The target is an aspartyl protease from Halomicrobium.

Target sequence: MADTADDRTVIGRYERVEVTGTTGQQRVTAKIDTGSDRSTIDESVLSAIGETGTVGDVTTRSGSEAETREIVCVCVDLLDVSDGARVVEVDVSDRSAYTGEMLVGADLLAELELLVDVTDDQTTD

Starting binder sequence: MEAILKRLEATNPEPEAQKFIISMVEKHEGGEDHVELLKELREKQKELRAEQKARRAARRAAQ

Predicted structure:
Amino acid sequence: MADTADDRTVIGRYERVEVTGTTGQQRVTAKIDTGSDRSTIDESVLSAIGETGTVGDVTTRSGSEAETREIVCVCVDLLDVSDGARVVEVDVSDRSAYTGEMLVGADLLAELELLVDVTDDQTTD
Amino acid sequence: MEAILKRLEATNPEPEAQKFIISMVEKHEGGEDHVELLKELREKQKELRAEQKARRAARRAAQ
């Protein structure tokens, strides 16, 4: 019996990503978070790359507070992953208090078929 | 919309993906709404991912 080969790419906890919108692109640092169902970009990233059109919104709660986030499509290319760029739905929020201008969640990890090595936690710049 | 299509074309080397992206460029030049084009792109991506998963499963089942 041949050994089962898993050809999925392993990434770390932080990755360099190029996000492309209607008018431009921006390279950002993304935090990889398997615990989030949907990926998120910072408001400044969306402004820099150009609106693609709102496809929905999502409301989240934190304690007694609720936040509604716009959902947009953007093109995402994980620069160290050789599998090409993808169009994905992301929500948009203020990430100024967090590391990285983007959060890569389970949605994008599944789309690109990625595995995460949690011991690889270097920020890449 | 042009920036997205150019990036997809530049980064997706598989012949089936390239052919599909070219068809999206043609639709964009013909005036199709970019929100609808983005939906078509996402559906094609889902199809290609499902095919890749099926190929992986077949490799694991083979000797």

Every structure and binding outcome described here was predicted computationally rather than measured.

The first candidate made the swap F20M in the binder's second helix, where the phenylalanine had no lasting contact with the target. Carrying F20M, the binder was predicted to bind far better than the starting design, and it became the incumbent. The methionine made no lasting contact either, but the third helix gained packing: binder V35 against target G53, L38 against target T52, and K39 against target V55. Binder Q45 stopped packing against target V87. The benefit was probably indirect, perhaps a change in how the helices settled together.

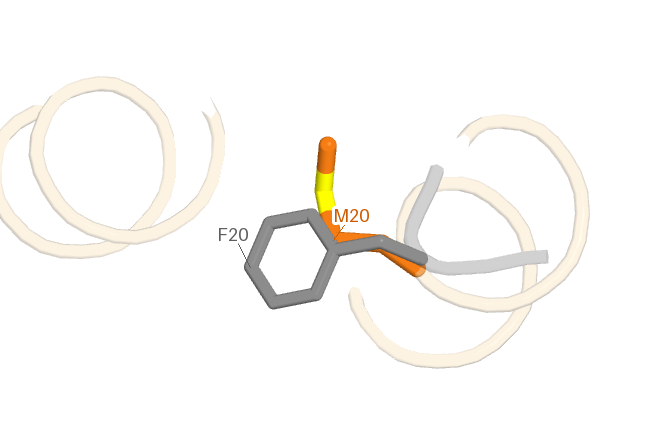
The F20M swap, with no target residue near enough to draw; close-ups show the old side chain in gray, the new one in orange and target residues in blue. In every panel, a dashed line is a polar contact in that particular model; the text goes by what most predictions agree on, which may be fewer bonds.

The next candidate paired N12E with L41I. Binder N12, in the loop after the first helix, had hydrogen-bonded to the backbone of target A85, while L41, in the third helix, had rested on target V87. With these swaps, the binder was predicted to hold the target less firmly, and the incumbent stayed. It docked differently, with I41 still on target V87 but E12 making no steady contact. Glutamate lacks asparagine's side-chain hydrogen-bond donor, which may have mattered, although the two swaps could not be separated.

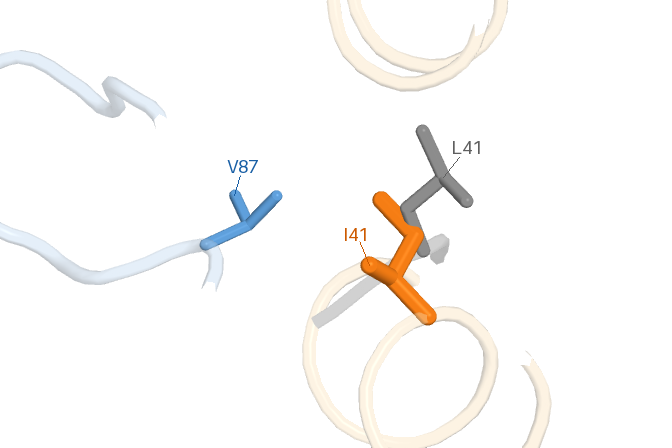
The L41I swap beside target V87.

R7I and L38P came next. Binder R7, in the first helix, had formed salt bridges with target E18 and D77, and L38 had packed against target T52, C73 and V87. This variant lost much of its predicted affinity and was dropped. No reliable docking emerged. Either swap could have been responsible: isoleucine cannot pair with acidic side chains, and proline tends to break a helix.

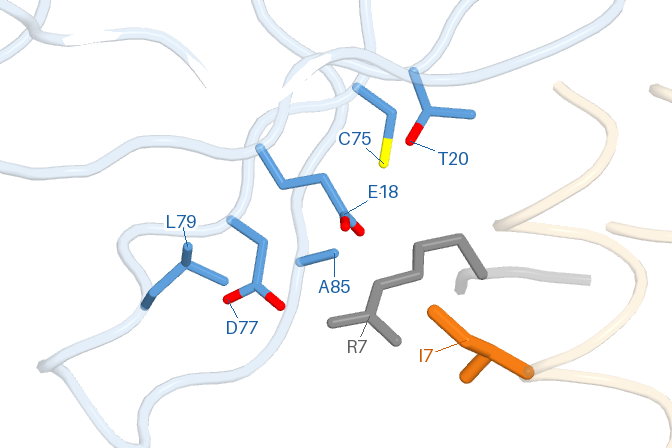
The R7I swap, overlaid on the incumbent's pose, near target E18, C75 and D77.

Another candidate combined R42Y and R60F in the third helix. Binder R42 had lain against target V87, V88 and E89 and formed salt bridges with E89 and E111, whereas R60 had no regular partner. In this variant, predicted recognition of the target was poorer, so it was set aside. Y42 kept the packing but neither salt bridge, and F60 found no partner. Binder A3 also lost contact with target T23, and R49 lost its salt bridge to target E113. The missing charge at position 42 was a plausible cause, though R60F may have contributed.

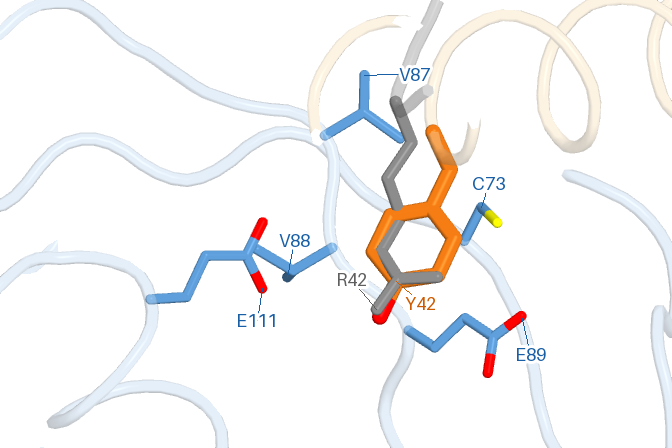
The R42Y swap among target V87, V88, E89 and E111.

R7K was then tried alone, replacing the arginine that paired with target E18 and D77. Introducing R7K left the binder's predicted affinity about unchanged, and the incumbent kept its place. The lysine preserved both salt bridges and packed against target C75, D77 and A85. This acidic site appeared to accept either long, positively charged side chain.

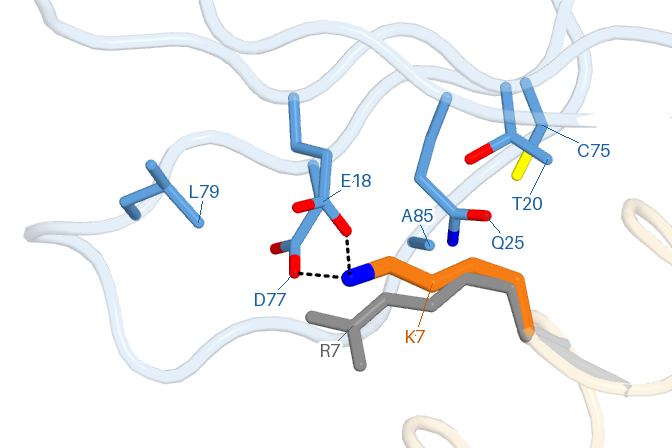
The R7K swap near target E18, C75, D77 and A85.

The following candidate joined A3S to R7Y in the first helix. Binder A3 had touched target T23, and R7 had supplied the charge opposite target E18 and D77. Carrying both swaps, the binder was predicted to bind far worse than the incumbent, and neither was kept. Its position on the target was uncertain. Tyrosine is bulky and uncharged, making it an unlikely substitute in those salt bridges, but serine is also less favorable in a helix than alanine and could have shared the cost.

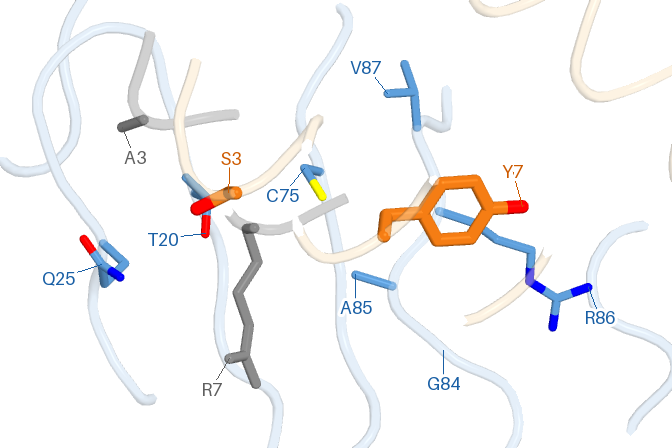
The R7Y and A3S swaps, overlaid on the incumbent's pose, near target T20, Q25, C75 and A85.

R42M and R56H were tested together. Binder R42 had packed along target V87 to E89 and paired with E89 and E111; farther along the third helix, R56 had paired with target D7. With these swaps, the binder was expected to hold the target much less firmly, and the incumbent remained. The complex could not be modelled with confidence. Methionine is neutral and histidine mostly so, suggesting that lost attraction to one or both acidic sites was the problem.

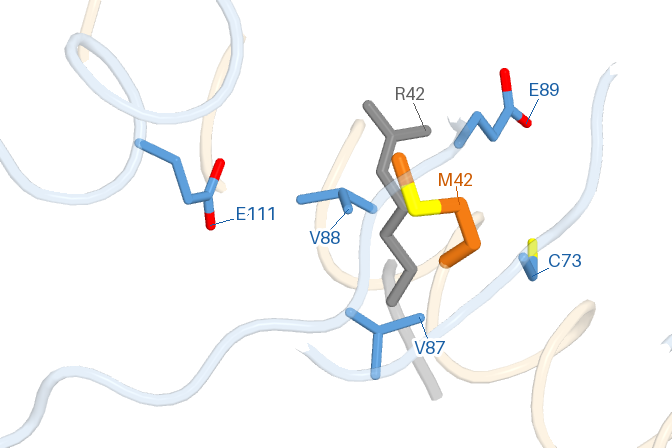
The R42M swap near target V87, E89 and E111.

R7K returned, this time with K39L. Binder R7 had bridged to target E18 and D77, while K39, in the third helix, had leaned on target V55. The double variant gained predicted affinity and became the incumbent. K7 again kept the salt bridges and packed against target C75, D77 and A85, and L39 stayed on target V55. Because R7K alone had made little difference, K39L was the likelier source of the gain. Leucine presumably offered the nonpolar valine a better partner than charged lysine had.

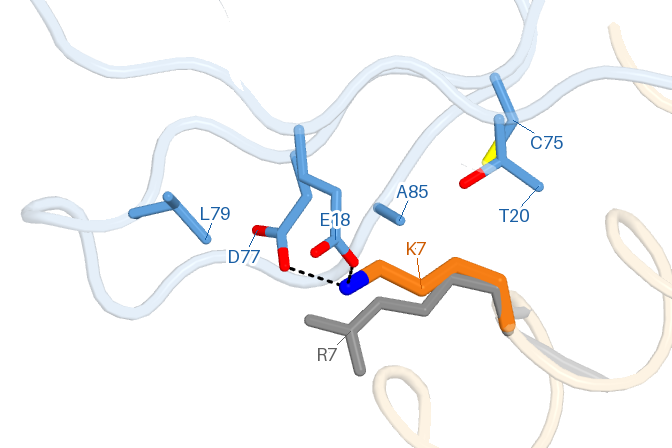
The R7K swap near target E18, T20, C75, D77 and A85.

The next swaps were K7S and R49N. Besides the contacts of K7 just described, these involved binder R49, in the third helix, which had formed salt bridges with target D83 and E113 and lain against the like-charged target R86. Predicted recognition of the target was far poorer, and the candidate was discarded. S7 only grazed target T20, C75 and A85, and N49 only grazed target R86, E111 and E113. Both replacements were short and neutral, so losing salt bridges on two helices at once was the likely reason.

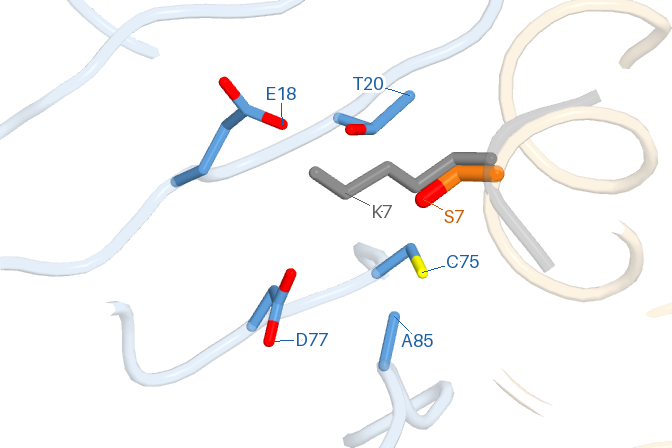
The K7S swap near target E18, T20, C75, D77 and A85.

E32M changed the binder loop before the third helix, where the glutamate had no persistent target contact. Introducing E32M greatly decreased the predicted affinity, and the swap was not retained. The binder had no dependable placement on the target. The contacts did not explain this; the glutamate may have helped shape the loop.

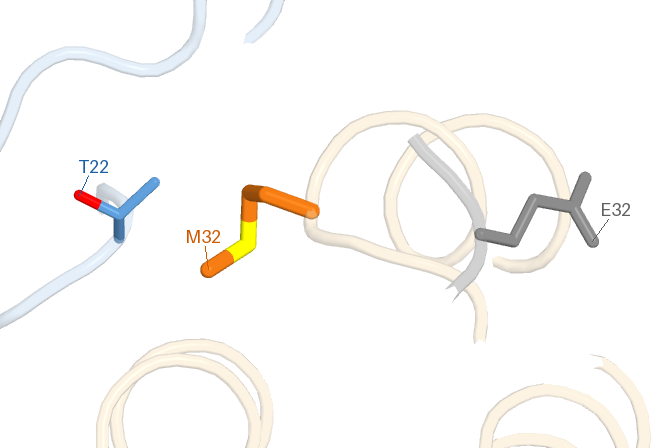
The E32M swap, overlaid on the incumbent's pose, near target T22.

K46Y and K53I altered two lysines of the third helix. Binder K46 had brushed target E111, while K53 had packed against target E113 and formed a salt bridge with it. Carrying these swaps, the binder was computed to bind far worse than the incumbent, which stayed. No convincing bound arrangement was found. Removing two positive charges opposite glutamates probably hurt, though neither swap was tested alone.

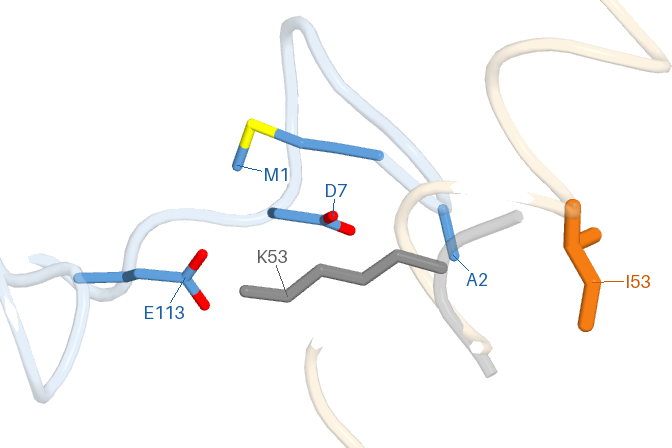
The K53I swap, overlaid on the incumbent's pose, near target D7 and E113.

Then came I4L with K53R. Binder I4, in the first helix, had packed against target T20, G21 and C75, and K53 had paired with target E113. With these swaps, the binder was predicted to hold the target about as firmly, and the incumbent was unchanged. L4 packed against target C75 and made a backbone-to-backbone hydrogen bond with target G21, while R53 kept both the packing and the salt bridge. Preserving nonpolar character at one site and charge at the other seemed sufficient.

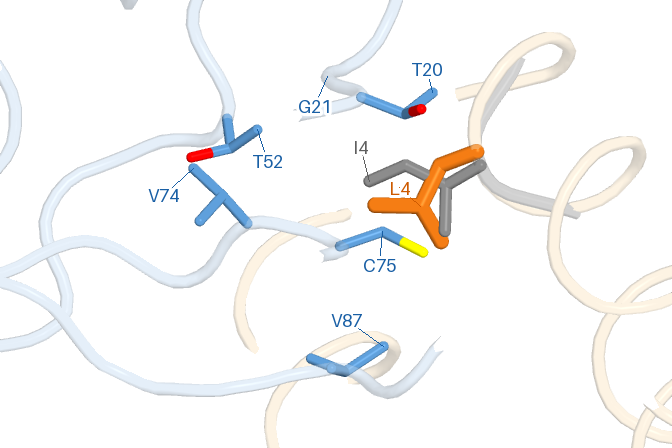
The I4L swap near target T20, G21, C75 and V87.

Another candidate carried N12F and R60H. Binder N12 had packed against target G84 and hydrogen-bonded to the backbone of A85, while R60 had only a glancing contact with target T4. This variant lost predicted affinity and was passed over. F12 merely skimmed target R86, and H60 had no stable contact. The first helix rearranged its packing: A3 traded target T23 for Q25, K7 gained target E18, T11 gained target D83, and L8 lost target C75 and A85. As with N12E, losing the asparagine's hydrogen bond was a reasonable suspect, but again a second swap was present.

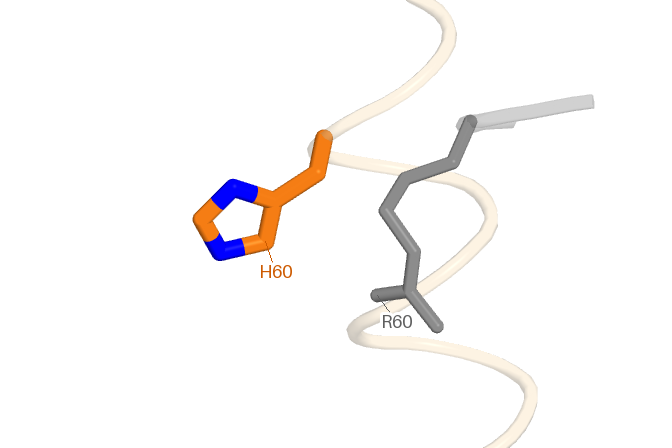
The R60H swap, with the incumbent overlaid on the variant's pose and no target residue near enough to draw.

R42S was tried by itself. The binder's arginine had packed against target V87 and E89 and formed salt bridges with E89 and E111. In the R42S variant, predicted recognition was far poorer, so R42 stayed. The docking was unreliable. Serine offers neither reach nor charge, and this single swap supported the idea that position 42 had contributed to the earlier losses with tyrosine and methionine.

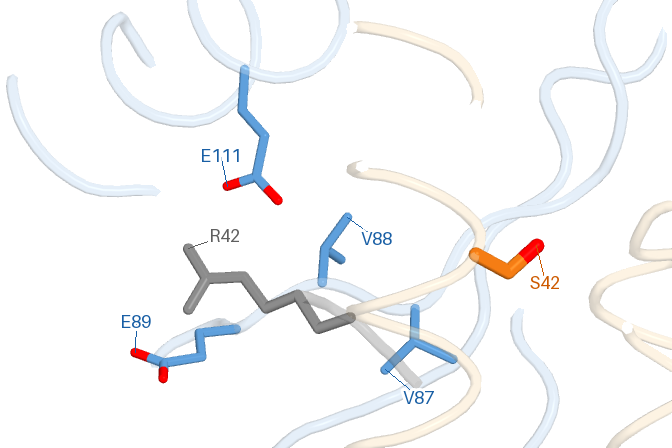
The R42S swap, overlaid on the incumbent's pose, near target V87, V88, E89 and E111.

V35S and R49K followed, both in the third helix. Binder V35 had rested on target G53, and R49 had bridged to target D83 and E113 while lying against R86. Introducing the pair sharply decreased the predicted affinity, and both were rejected. No binding position could be assigned with confidence. Serine may have given up useful nonpolar packing, or lysine may have failed to reproduce arginine's broader hydrogen bonding. Keeping the charge at position 49 was not enough in this combination.

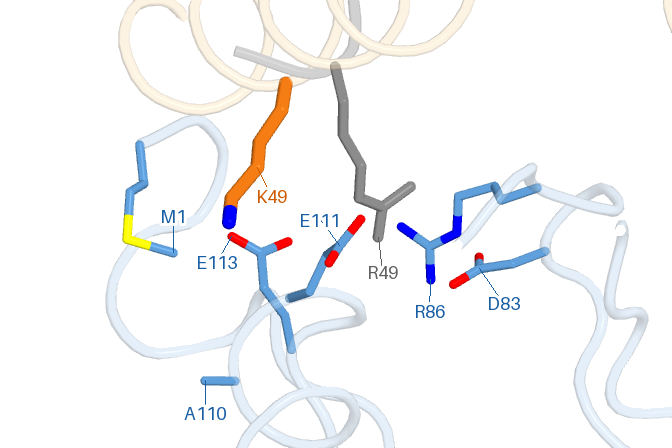
The R49K swap, overlaid on the incumbent's pose, near target D83, R86, E111 and E113.

The next candidate combined L5F and H34N. Binder L5, in the first helix, had no consistent target contact, and H34, in the third, had lightly touched target T22 and T52. Carrying both swaps, the binder was predicted to bind better, and it took over as the incumbent. F5 remained without a partner and N34 made the same faint contacts, but binder M1 now packed against target T22 and V35 against target V55. A subtle adjustment of the fold could have brought this about, though neither swap could be credited individually.

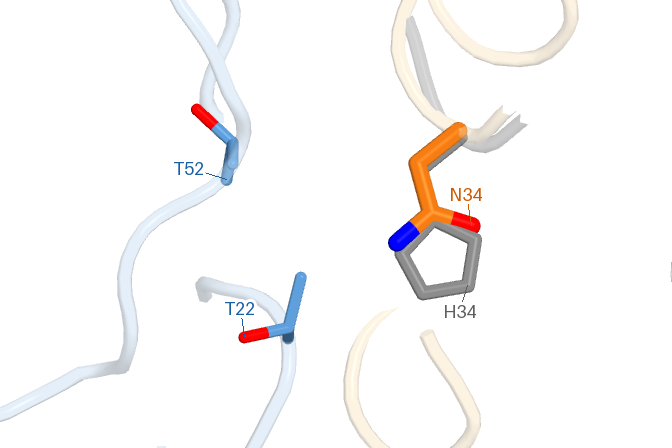
The H34N swap beside target T22 and T52.

L8Y replaced a first-helix leucine that had nestled against target C75, A85 and V87. With L8Y, the binder was predicted to hold the target far less firmly, and the leucine was kept. The variant had no well-defined place on the target. This small nonpolar patch probably could not accommodate a larger, rigid ring tipped with a hydroxyl group.

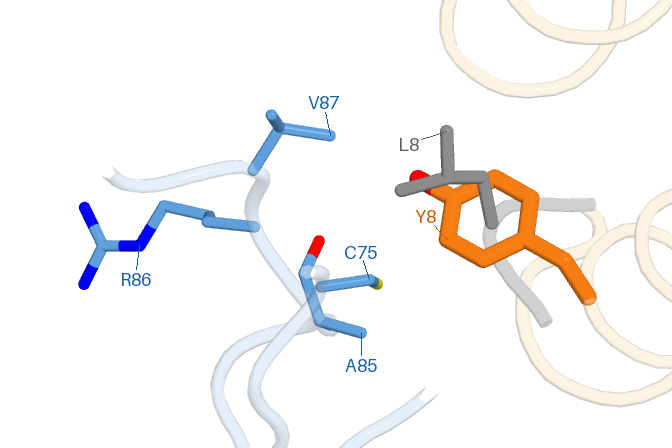
The L8Y swap, overlaid on the incumbent's pose, near target C75, A85, R86 and V87.

E32M was then tested on the updated incumbent, whose loop glutamate still had no steady target contact. The variant lost a great deal of predicted affinity and was dropped. M32 found no partner, and the binder shifted, separating its A3 from target T23 and G24 and its K7 from target T20. Together with the earlier E32M result, this suggested that the loop influenced the placement of the first helix, although the mechanism remained unclear.

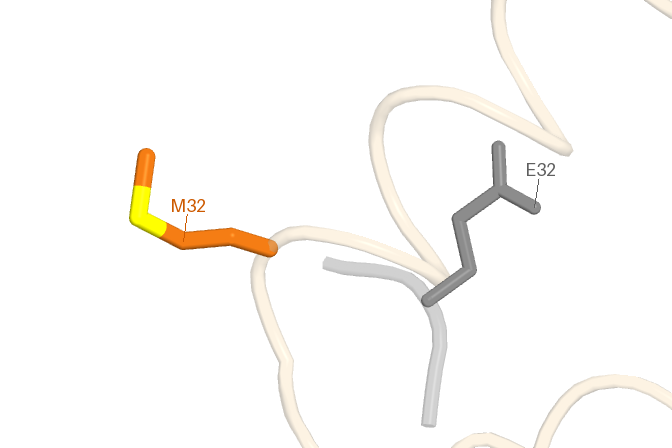
The E32M swap, with the incumbent overlaid on the variant's pose and no target residue near enough to draw.

R42S was also revisited in this background, where the arginine still packed against target V87 and E89 and paired with E89 and E111. Predicted recognition of the target was far poorer, and the incumbent stood. Once more no trustworthy docking emerged. The gains from L5F and H34N apparently could not offset losing this long, charged side chain.

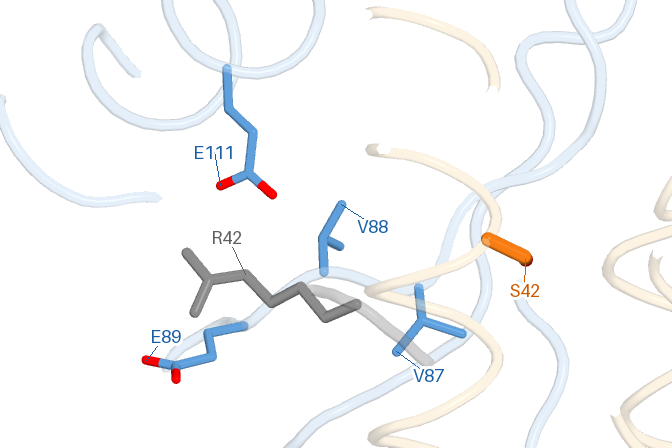
The R42S swap, overlaid on the incumbent's pose, beside target V87, V88, E89 and E111.

The best design overall carried L5F, R7K, F20M, H34N and K39L. It was predicted to bind far better than the starting design, with a confidently modelled interface.

Final binder sequence: MEAIFKKLEATNPEPEAQKMIISMVEKHEGGEDNVELLLELREKQKELRAEQKARRAARRAAQ

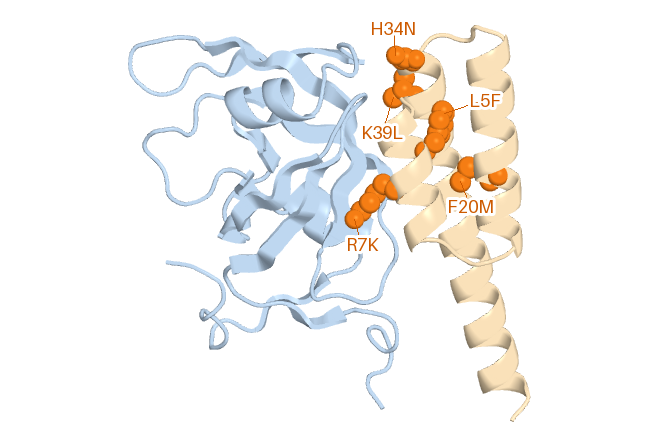
The whole final complex, with the target in pale blue, the binder in pale orange and side chains differing from the start as orange spheres.

The predictions favored a binder that covered the target's nonpolar patch around C73, C75, A85 and V87 with medium-sized aliphatic side chains. Binder I4, L8, L38 and L41 filled this role, while V35 and L39 extended the packing to target G53 and V55. Leucine appeared acceptable at position 4 and preferable to lysine at 39, whereas tyrosine at 8 was strongly disfavored. Binder T11, N12 and Q45 added hydrogen bonds to the target backbone at A85 and V87, and both candidates that replaced N12 fared worse.

Around that patch, the predictions favored long, positively charged side chains facing the target's acidic residues. The clearest case was binder R42, opposite target E89 and E111. Lysine or arginine served at position 7, opposite target E18 and D77, and at 53, opposite target E113. Binder R49 and R56 completed the salt bridges to target E113 and D7, although they were only ever swapped alongside other residues. Every candidate that neutralized one of these positions lost predicted affinity, so such swaps looked best avoided, as did proline within the third helix.

Positions with little or no target contact mattered too. The predictions favored methionine at binder position 20, F5 and N34 as a pair, and keeping E32 rather than putting methionine in that loop, probably because these residues helped position the helices that met the target.